# A minibinder for yeast low molecular weight phosphotyrosine protein phosphatase

The target, from Saccharomyces cerevisiae: MTIEKPKISVAFICLGNFCRSPMAEAIFKHEVEKANLENRFNKIDSFGTSNYHVGESPDHRTVSICKQHGVKINHKGKQIKTKHFDEYDYIIGMDESNINNLKKIQPEGSKAKVCLFGDWNTNDGTVQTIIEDPWYGDIQDFEYNFKQITYFSKQFLKKEL

The starting binder, 86 residues long: QKMTKEEEELYILMREIIPIIESIFENLKKAKKDKGIYKEVAKQVEKLKKVIEKLKGLGYLLDESELEKMEKFVKKVERKIAKAAQ

Predicted structure:
């Protein structure tokens, strides 16, 4: 009799749950499906550290980039709460500001590992570690976010599974 | 759980700012075809700057990098307006 590995719950976090973290959720789900690894995950979701976009669909540029790459995306913005730190194994921020804000509200002794998505980067120079906020930028910034998130998703699946 | 009065004020100001910024994005796209729209963008930038000044009074509740991003955006748009006037 083999011991079955416990399923993993992952939450992606940015400021608004509008541009970056809905993209990360969508791409990560897509990569999990491509690798036939769905049975290794319990929950894959995304949240914001703020309430500014609660109830909103993602930024149209995020939706457009995902569609161009054949990645399904369907999400409504929501804010992370202290209870989520005991519901997820990984709570993954896009940039250092996200990490700082998460650590301010993380309960002592909670289950979740709070870390950057870029912690799964390699030193081969393919992409930059920080997933910068693209909101004030152009579509190329969203495309670069897509590239980073795809790369880190694949590295996560290699390393943690 | 329950927001303080200051946290509620921050939320209200952010809900005011977001539509202004989104409208600037849309008008910058239109301005590529109709340079007269830069006059409206300039008005929107002035409105945005006024709300940002109110946010500075609440800056202890807002991540400082977020104020920096907003101010950088304002300067970027002002440069586009200035170029269009040349």

The site consists mostly of target loops. One carries N51, Y52, H53 and E56, and another carries D133, W135 and Y136, with target L15 and S97 nearby. The binder's helix 1 spans both loops, while its helix 3 lies beside target D133 and Y136. All structures and binding verdicts here come from computation, not measurement.

Each candidate is made from, and compared with, the parent: the best design so far.

## Facing target Y136 and Y52

Binder M70, on helix 3, only grazes target Y136. How should M70Q rank against the parent in predicted binding?

Far below it. Q70 rests against Y136 and hydrogen-bonds to it, as binder E66 now also does. However, the binder loses its salt bridge to target E56, its hydrogen bond to S97 and E66's packing against L15. These losses may outweigh the local gain.

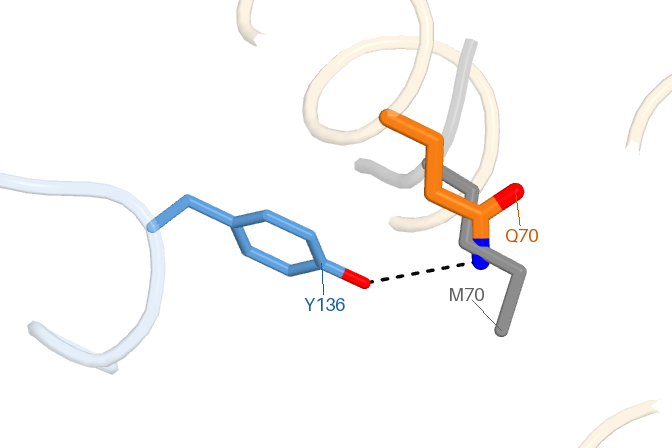
M70Q beside target Y136, with the old side chain gray, the new one orange and the target blue. These views use one predicted model apiece and draw its polar contacts as dashes; the text counts only contacts that most of the models share.

Binder R15, on helix 1, hydrogen-bonds to the backbone of target Y52 and forms a salt bridge with E56. Is R15V an upgrade?

No, a predicted downgrade. Valine just brushes Y52. Being short and nonpolar, it can replace neither interaction, and a new salt bridge between binder K76 and target D138 apparently does not compensate.

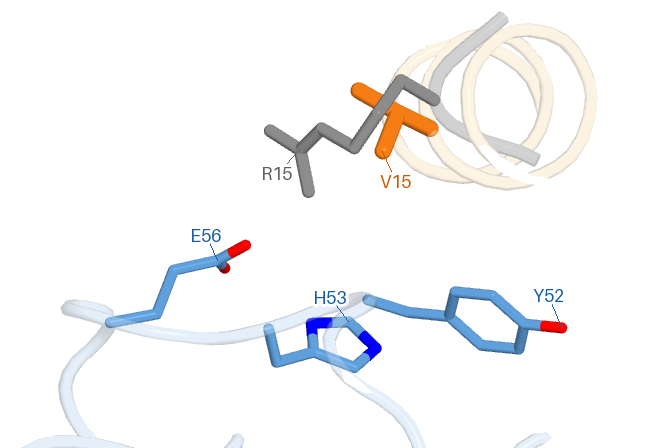
R15V with target Y52, H53 and E56.

Besides R15's contacts, the parent has F25 lying against target W135 and Y136, L10 skimming target Y52, and S65 skimming target S97. Does predicted binding rise after L10N/R15K/F25Q/S65T?

No, it falls steeply. The binder cannot be placed reliably, so there are no new contacts to interpret, and no single mutation can be blamed.

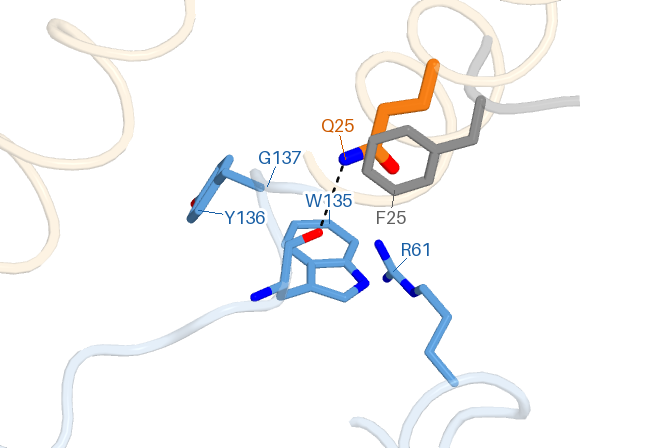
F25Q with target R61, W135, Y136 and G137.

L10N/R15K/P19A/S65T changes the same residues near target Y52, E56 and S97, along with binder P19, which has no lasting target contact. Keep or toss?

Keep; predicted binding improves, and this becomes the parent. N10 hydrogen-bonds to target Y52. K15 preserves both of arginine's polar interactions and also leans against Y52. Neither A19 nor T65 steadily touches the target, though replacing proline may make helix 1 more regular. The gain belongs to the four mutations together.

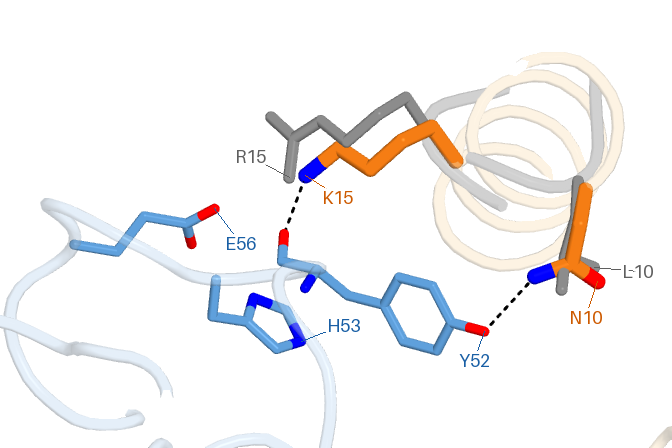
R15K and L10N with target Y52, H53 and E56.

## Around target D133 and the aromatic residues

Binder E66, on helix 3, touches target L15 and sits near D133, another negative charge. In the model, does E66I tighten or loosen the complex?

It loosens it greatly. Isoleucine still meets L15, but binder K69 loses its salt bridge to D133, and binder F25 loses contact with target W135. Despite the apparent repulsion, glutamate may help hold this region in a favorable arrangement.

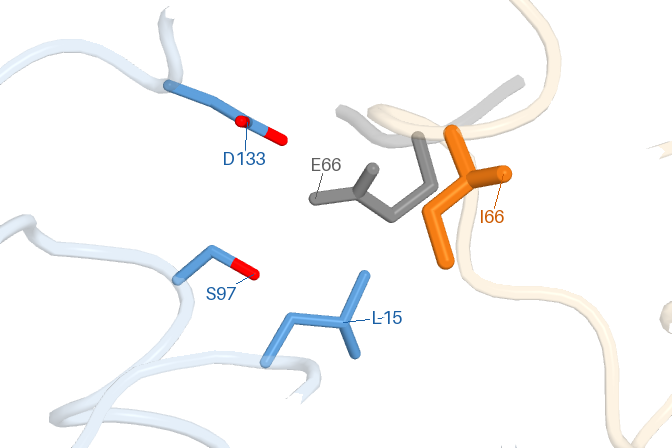
E66I with target L15, S97 and D133.

Binder F25 contacts target W135 and Y136, M70 grazes Y136, and K49 (helix 2) and E68 (helix 3) have no steady target partners. Where should F25L/K49L/E68K/M70H rank?

Far below the parent in predicted binding. L25 retains only Y136, while H70 touches W135 and hydrogen-bonds to Y136. Hydrogen bonds from binder N10 to target Y52 and from binder D63 to target S97 disappear. The binder may sit differently, but the responsible mutation is not isolated.

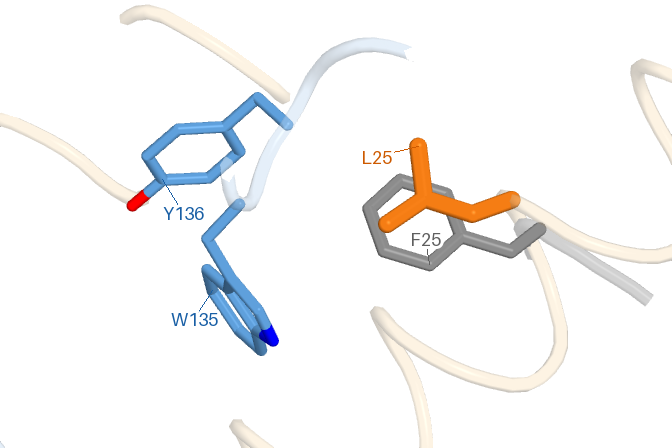
F25L with target W135 and Y136.

Binder Y11, on helix 1, nestles against target N51 and Y52, while binder E53, on helix 2, makes no steady contact. Is Y11F/E53D an upgrade?

No, more of a predicted sidegrade, so the parent stays. F11 makes the same contacts, suggesting that the ring matters here and its hydroxyl is dispensable.

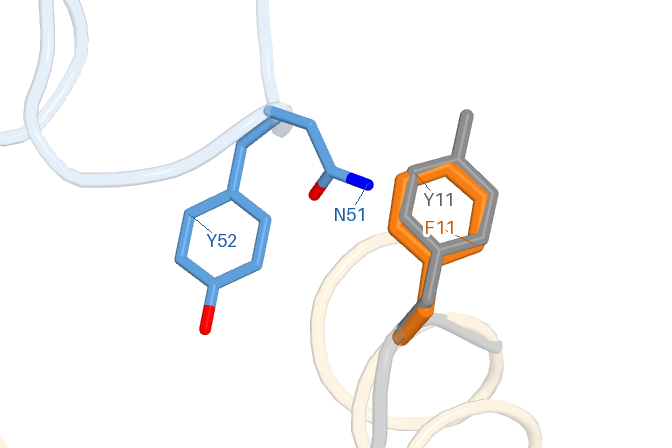
Y11F with target N51 and Y52.

## Along the backbone of target W135

On helix 1, binder E16 has no steady target partner, and F25 rests against target W135 and Y136. Does binding rise after E16Q/F25R?

Yes, it is predicted to rise slightly, and this becomes the parent. R25 gives up Y136 but still lies against W135 and adds a hydrogen bond to its backbone. That bond may offset the nearby positive charge of target R61, although E16Q could also contribute.

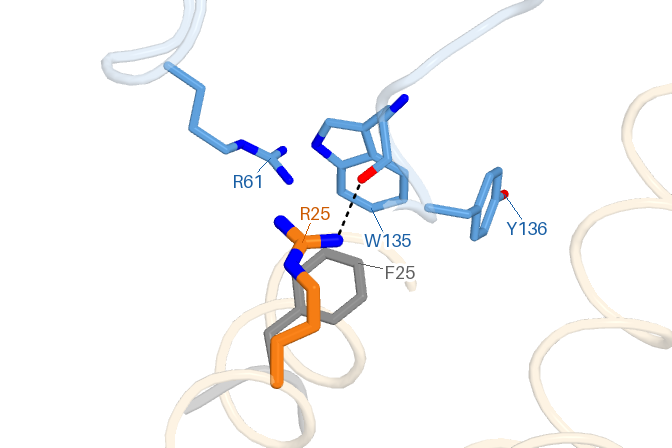
F25R with target R61, W135 and Y136.

Binder K15 engages target Y52 and E56, while I21 touches W135 and Y136, R25 bonds to W135, and M70 now rests against Y136. K15R/I21V/R25Q/M70Q: keep or toss?

Either; predicted binding is about the same, and the parent stays. R15 retains the polar interactions, V21 reaches both rings, and Q25 hydrogen-bonds to the backbones of W135 and Y136. Q70 scarcely reaches Y136. New hydrogen bonds from binder Q1 to target K81 and from binder L62's backbone to target N101 bring no net benefit, perhaps because small gains and losses cancel.

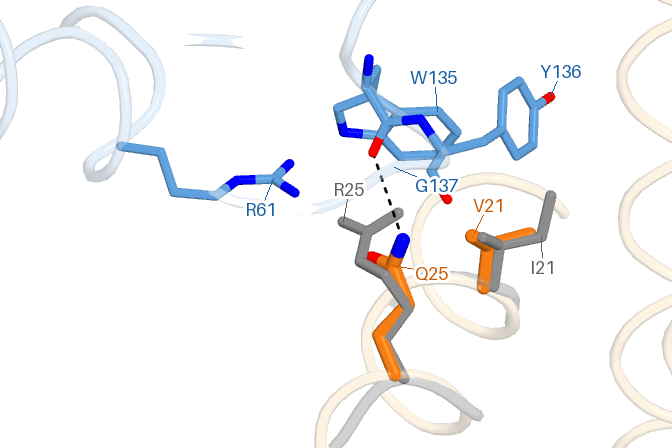
R25Q and I21V with target R61, W135, Y136 and G137.

R25Q/M70Q alters just two of those contacts, with target W135 and Y136 respectively. Does it tighten or loosen the complex?

Neither; modelled binding is essentially unchanged, and the pair is not carried forward. Q25 holds the W135 backbone, and Q70 lies against Y136 without a hydrogen bond. Each glutamine seems to cover its predecessor's main role.

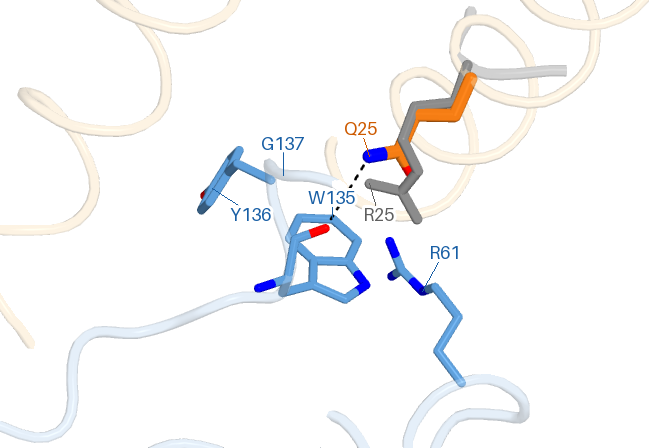
R25Q with target R61, W135, Y136 and G137.

Binder R25 both touches and bonds to target W135, close to target R61. How should R25Q alone rank?

Level with the parent in predicted binding, so R25 stays. Glutamine keeps the backbone hydrogen bond, suggesting that positive charge is unnecessary for this contact. This candidate differs from the poorly ranked L10N/R15K/F25Q/S65T only by P19A and E16Q, so residues without steady target contacts can evidently matter.

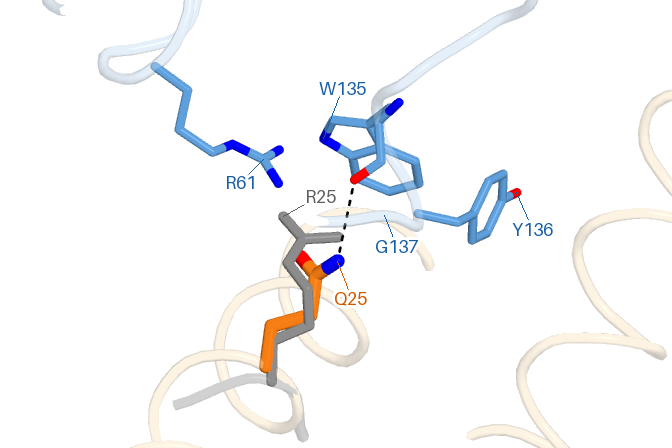
R25Q beside target R61, W135, Y136 and G137.

## Beside target L15 and Y52

Binder E66 still sits against target L15 and near D133. Is E66W an upgrade?

No, a predicted downgrade. Tryptophan touches target L15, W135 and Y136 and hydrogen-bonds to D133. Yet binder D63 loses its bond to target S97 and approaches the like-charged target D95, while R25 loses its packing against W135. With isoleucine also disfavored, this position may suit a flexible, polar side chain better than a hydrophobic one.

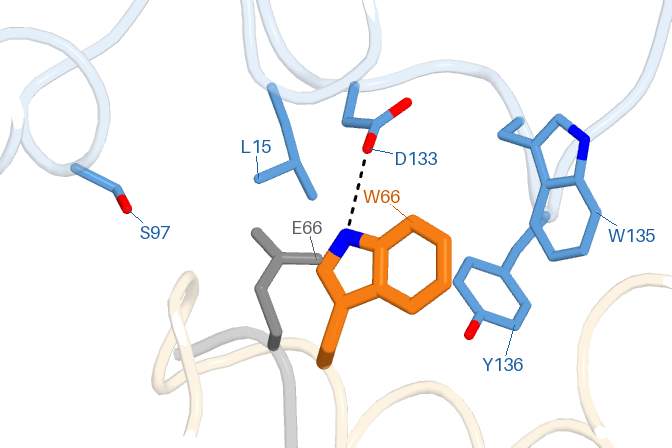
E66W with target L15, S97, D133, W135 and Y136.

Binder N10, on helix 1, hydrogen-bonds to target Y52. Does predicted binding rise after N10Y?

No, it falls. Tyrosine makes only glancing contact with Y52, and binder R25 loses its packing against target W135. The short amide probably places a hydrogen-bonding group where the larger ring cannot.

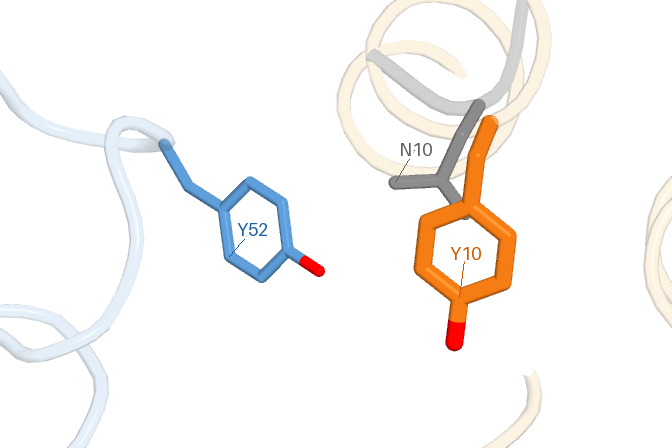
N10Y with target Y52.

Binder N10 and R25 hydrogen-bond to target Y52 and the W135 backbone, respectively. N10M/R25I: keep or toss?

Toss; predicted binding worsens. M10 merely brushes Y52, and I25 hardly reaches W135 and Y136. Losing these hydrogen bonds without gaining close packing is the likely cause, though the mutations' shares cannot be separated.

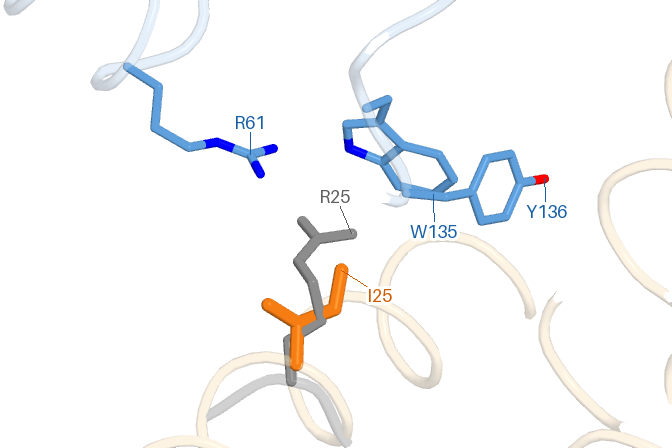
R25I with target R61, W135 and Y136.

## Helix 3 against target Y136

Binder F73 rests against target Y136. In the model, does F73N tighten or loosen the complex?

Neither, and the parent stays. Asparagine still contacts Y136, although binder R25 loses its packing against target W135. An aromatic ring appears to be optional at position 73.

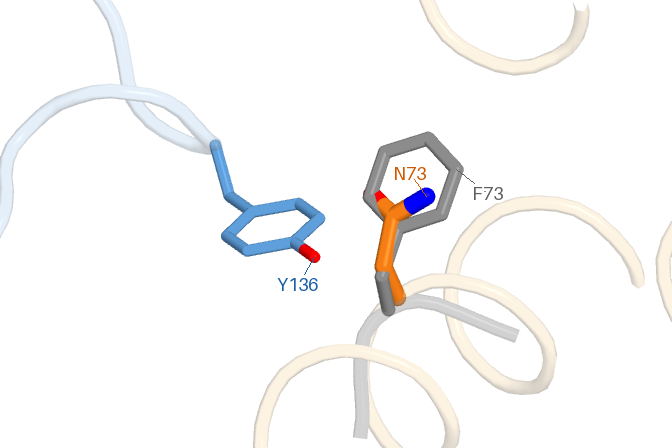
F73N with target Y136.

In this parent, binder M70 lies against target Y136. How should M70Q alone rank?

Above the parent in predicted binding, and it is carried forward. Q70 retains the packing and adds a hydrogen bond to Y136. Binder L62's backbone gains a bond to target N101, while R25 loses its packing against W135 but keeps its backbone bond.

Q70 also bonds to Y136 when introduced into the starting design, where it fares far worse, so that bond alone cannot explain the gain. The surroundings probably decide: here the salt bridge to target E56 survives, and alongside R25Q the same mutation yields neither the Y136 bond nor an improvement.

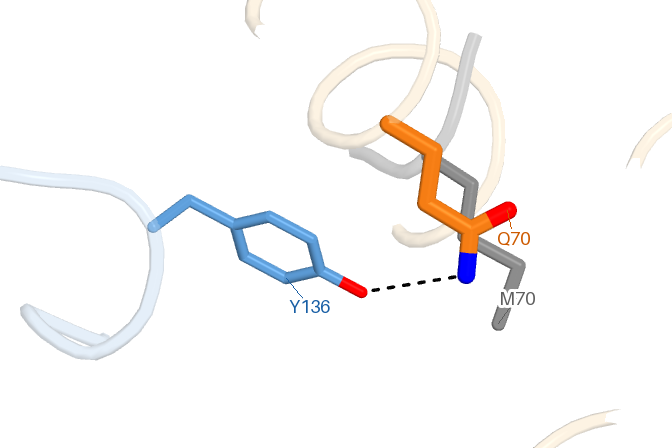
M70Q with target Y136.

## The whole interface

Which design ranks best overall?

The one carrying L10N/R15K/E16Q/P19A/F25R/S65T/M70Q. It is predicted to bind far better than the start, with a confidently modelled interface.

Its sequence: QKMTKEEEENYILMKQIIAIIESIRENLKKAKKDKGIYKEVAKQVEKLKKVIEKLKGLGYLLDETELEKQEKFVKKVERKIAKAAQ

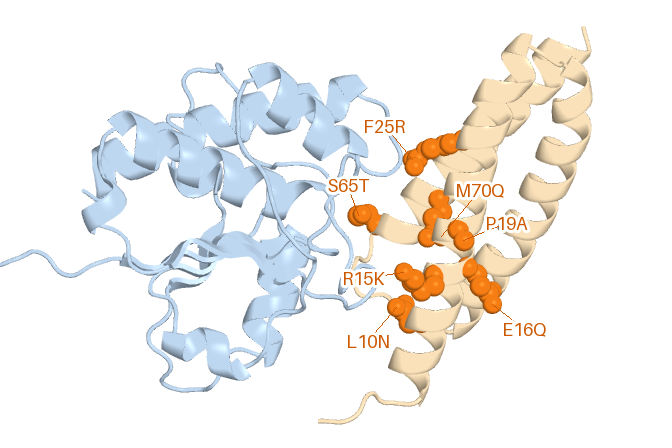
The whole final complex, with the target pale blue, the binder pale orange and side chains that differ from the start as orange spheres.

What does this target want from a binder?

The predictions favor packing around target Y52, W135 and Y136, bordered by well-placed polar groups. Near Y52, that means a short hydrogen-bonding amide at binder position 10, an aromatic ring at 11, and lysine or arginine at 15 to reach both the Y52 backbone and target E56. Binder M14, I18 and I21 supply hydrophobic contact, and loop residue L62 meets target L15 and S50, though none of these four is tested alone.

At binder position 25, the predictions accept arginine or glutamine as a donor to the W135 backbone, preferring arginine when Q70 is present. On helix 3, they favor retaining E66, with K69 bridging to target D133, and glutamine at 70 once the other mutations are in place. Position 73 accepts phenylalanine or asparagine.

The predictions argue against bulky replacements for N10, valine at 15, and hydrophobic replacements for E66. They also disfavor gaining a local contact at the expense of established polar ones elsewhere, and suggest retesting a mutation when its parent changes.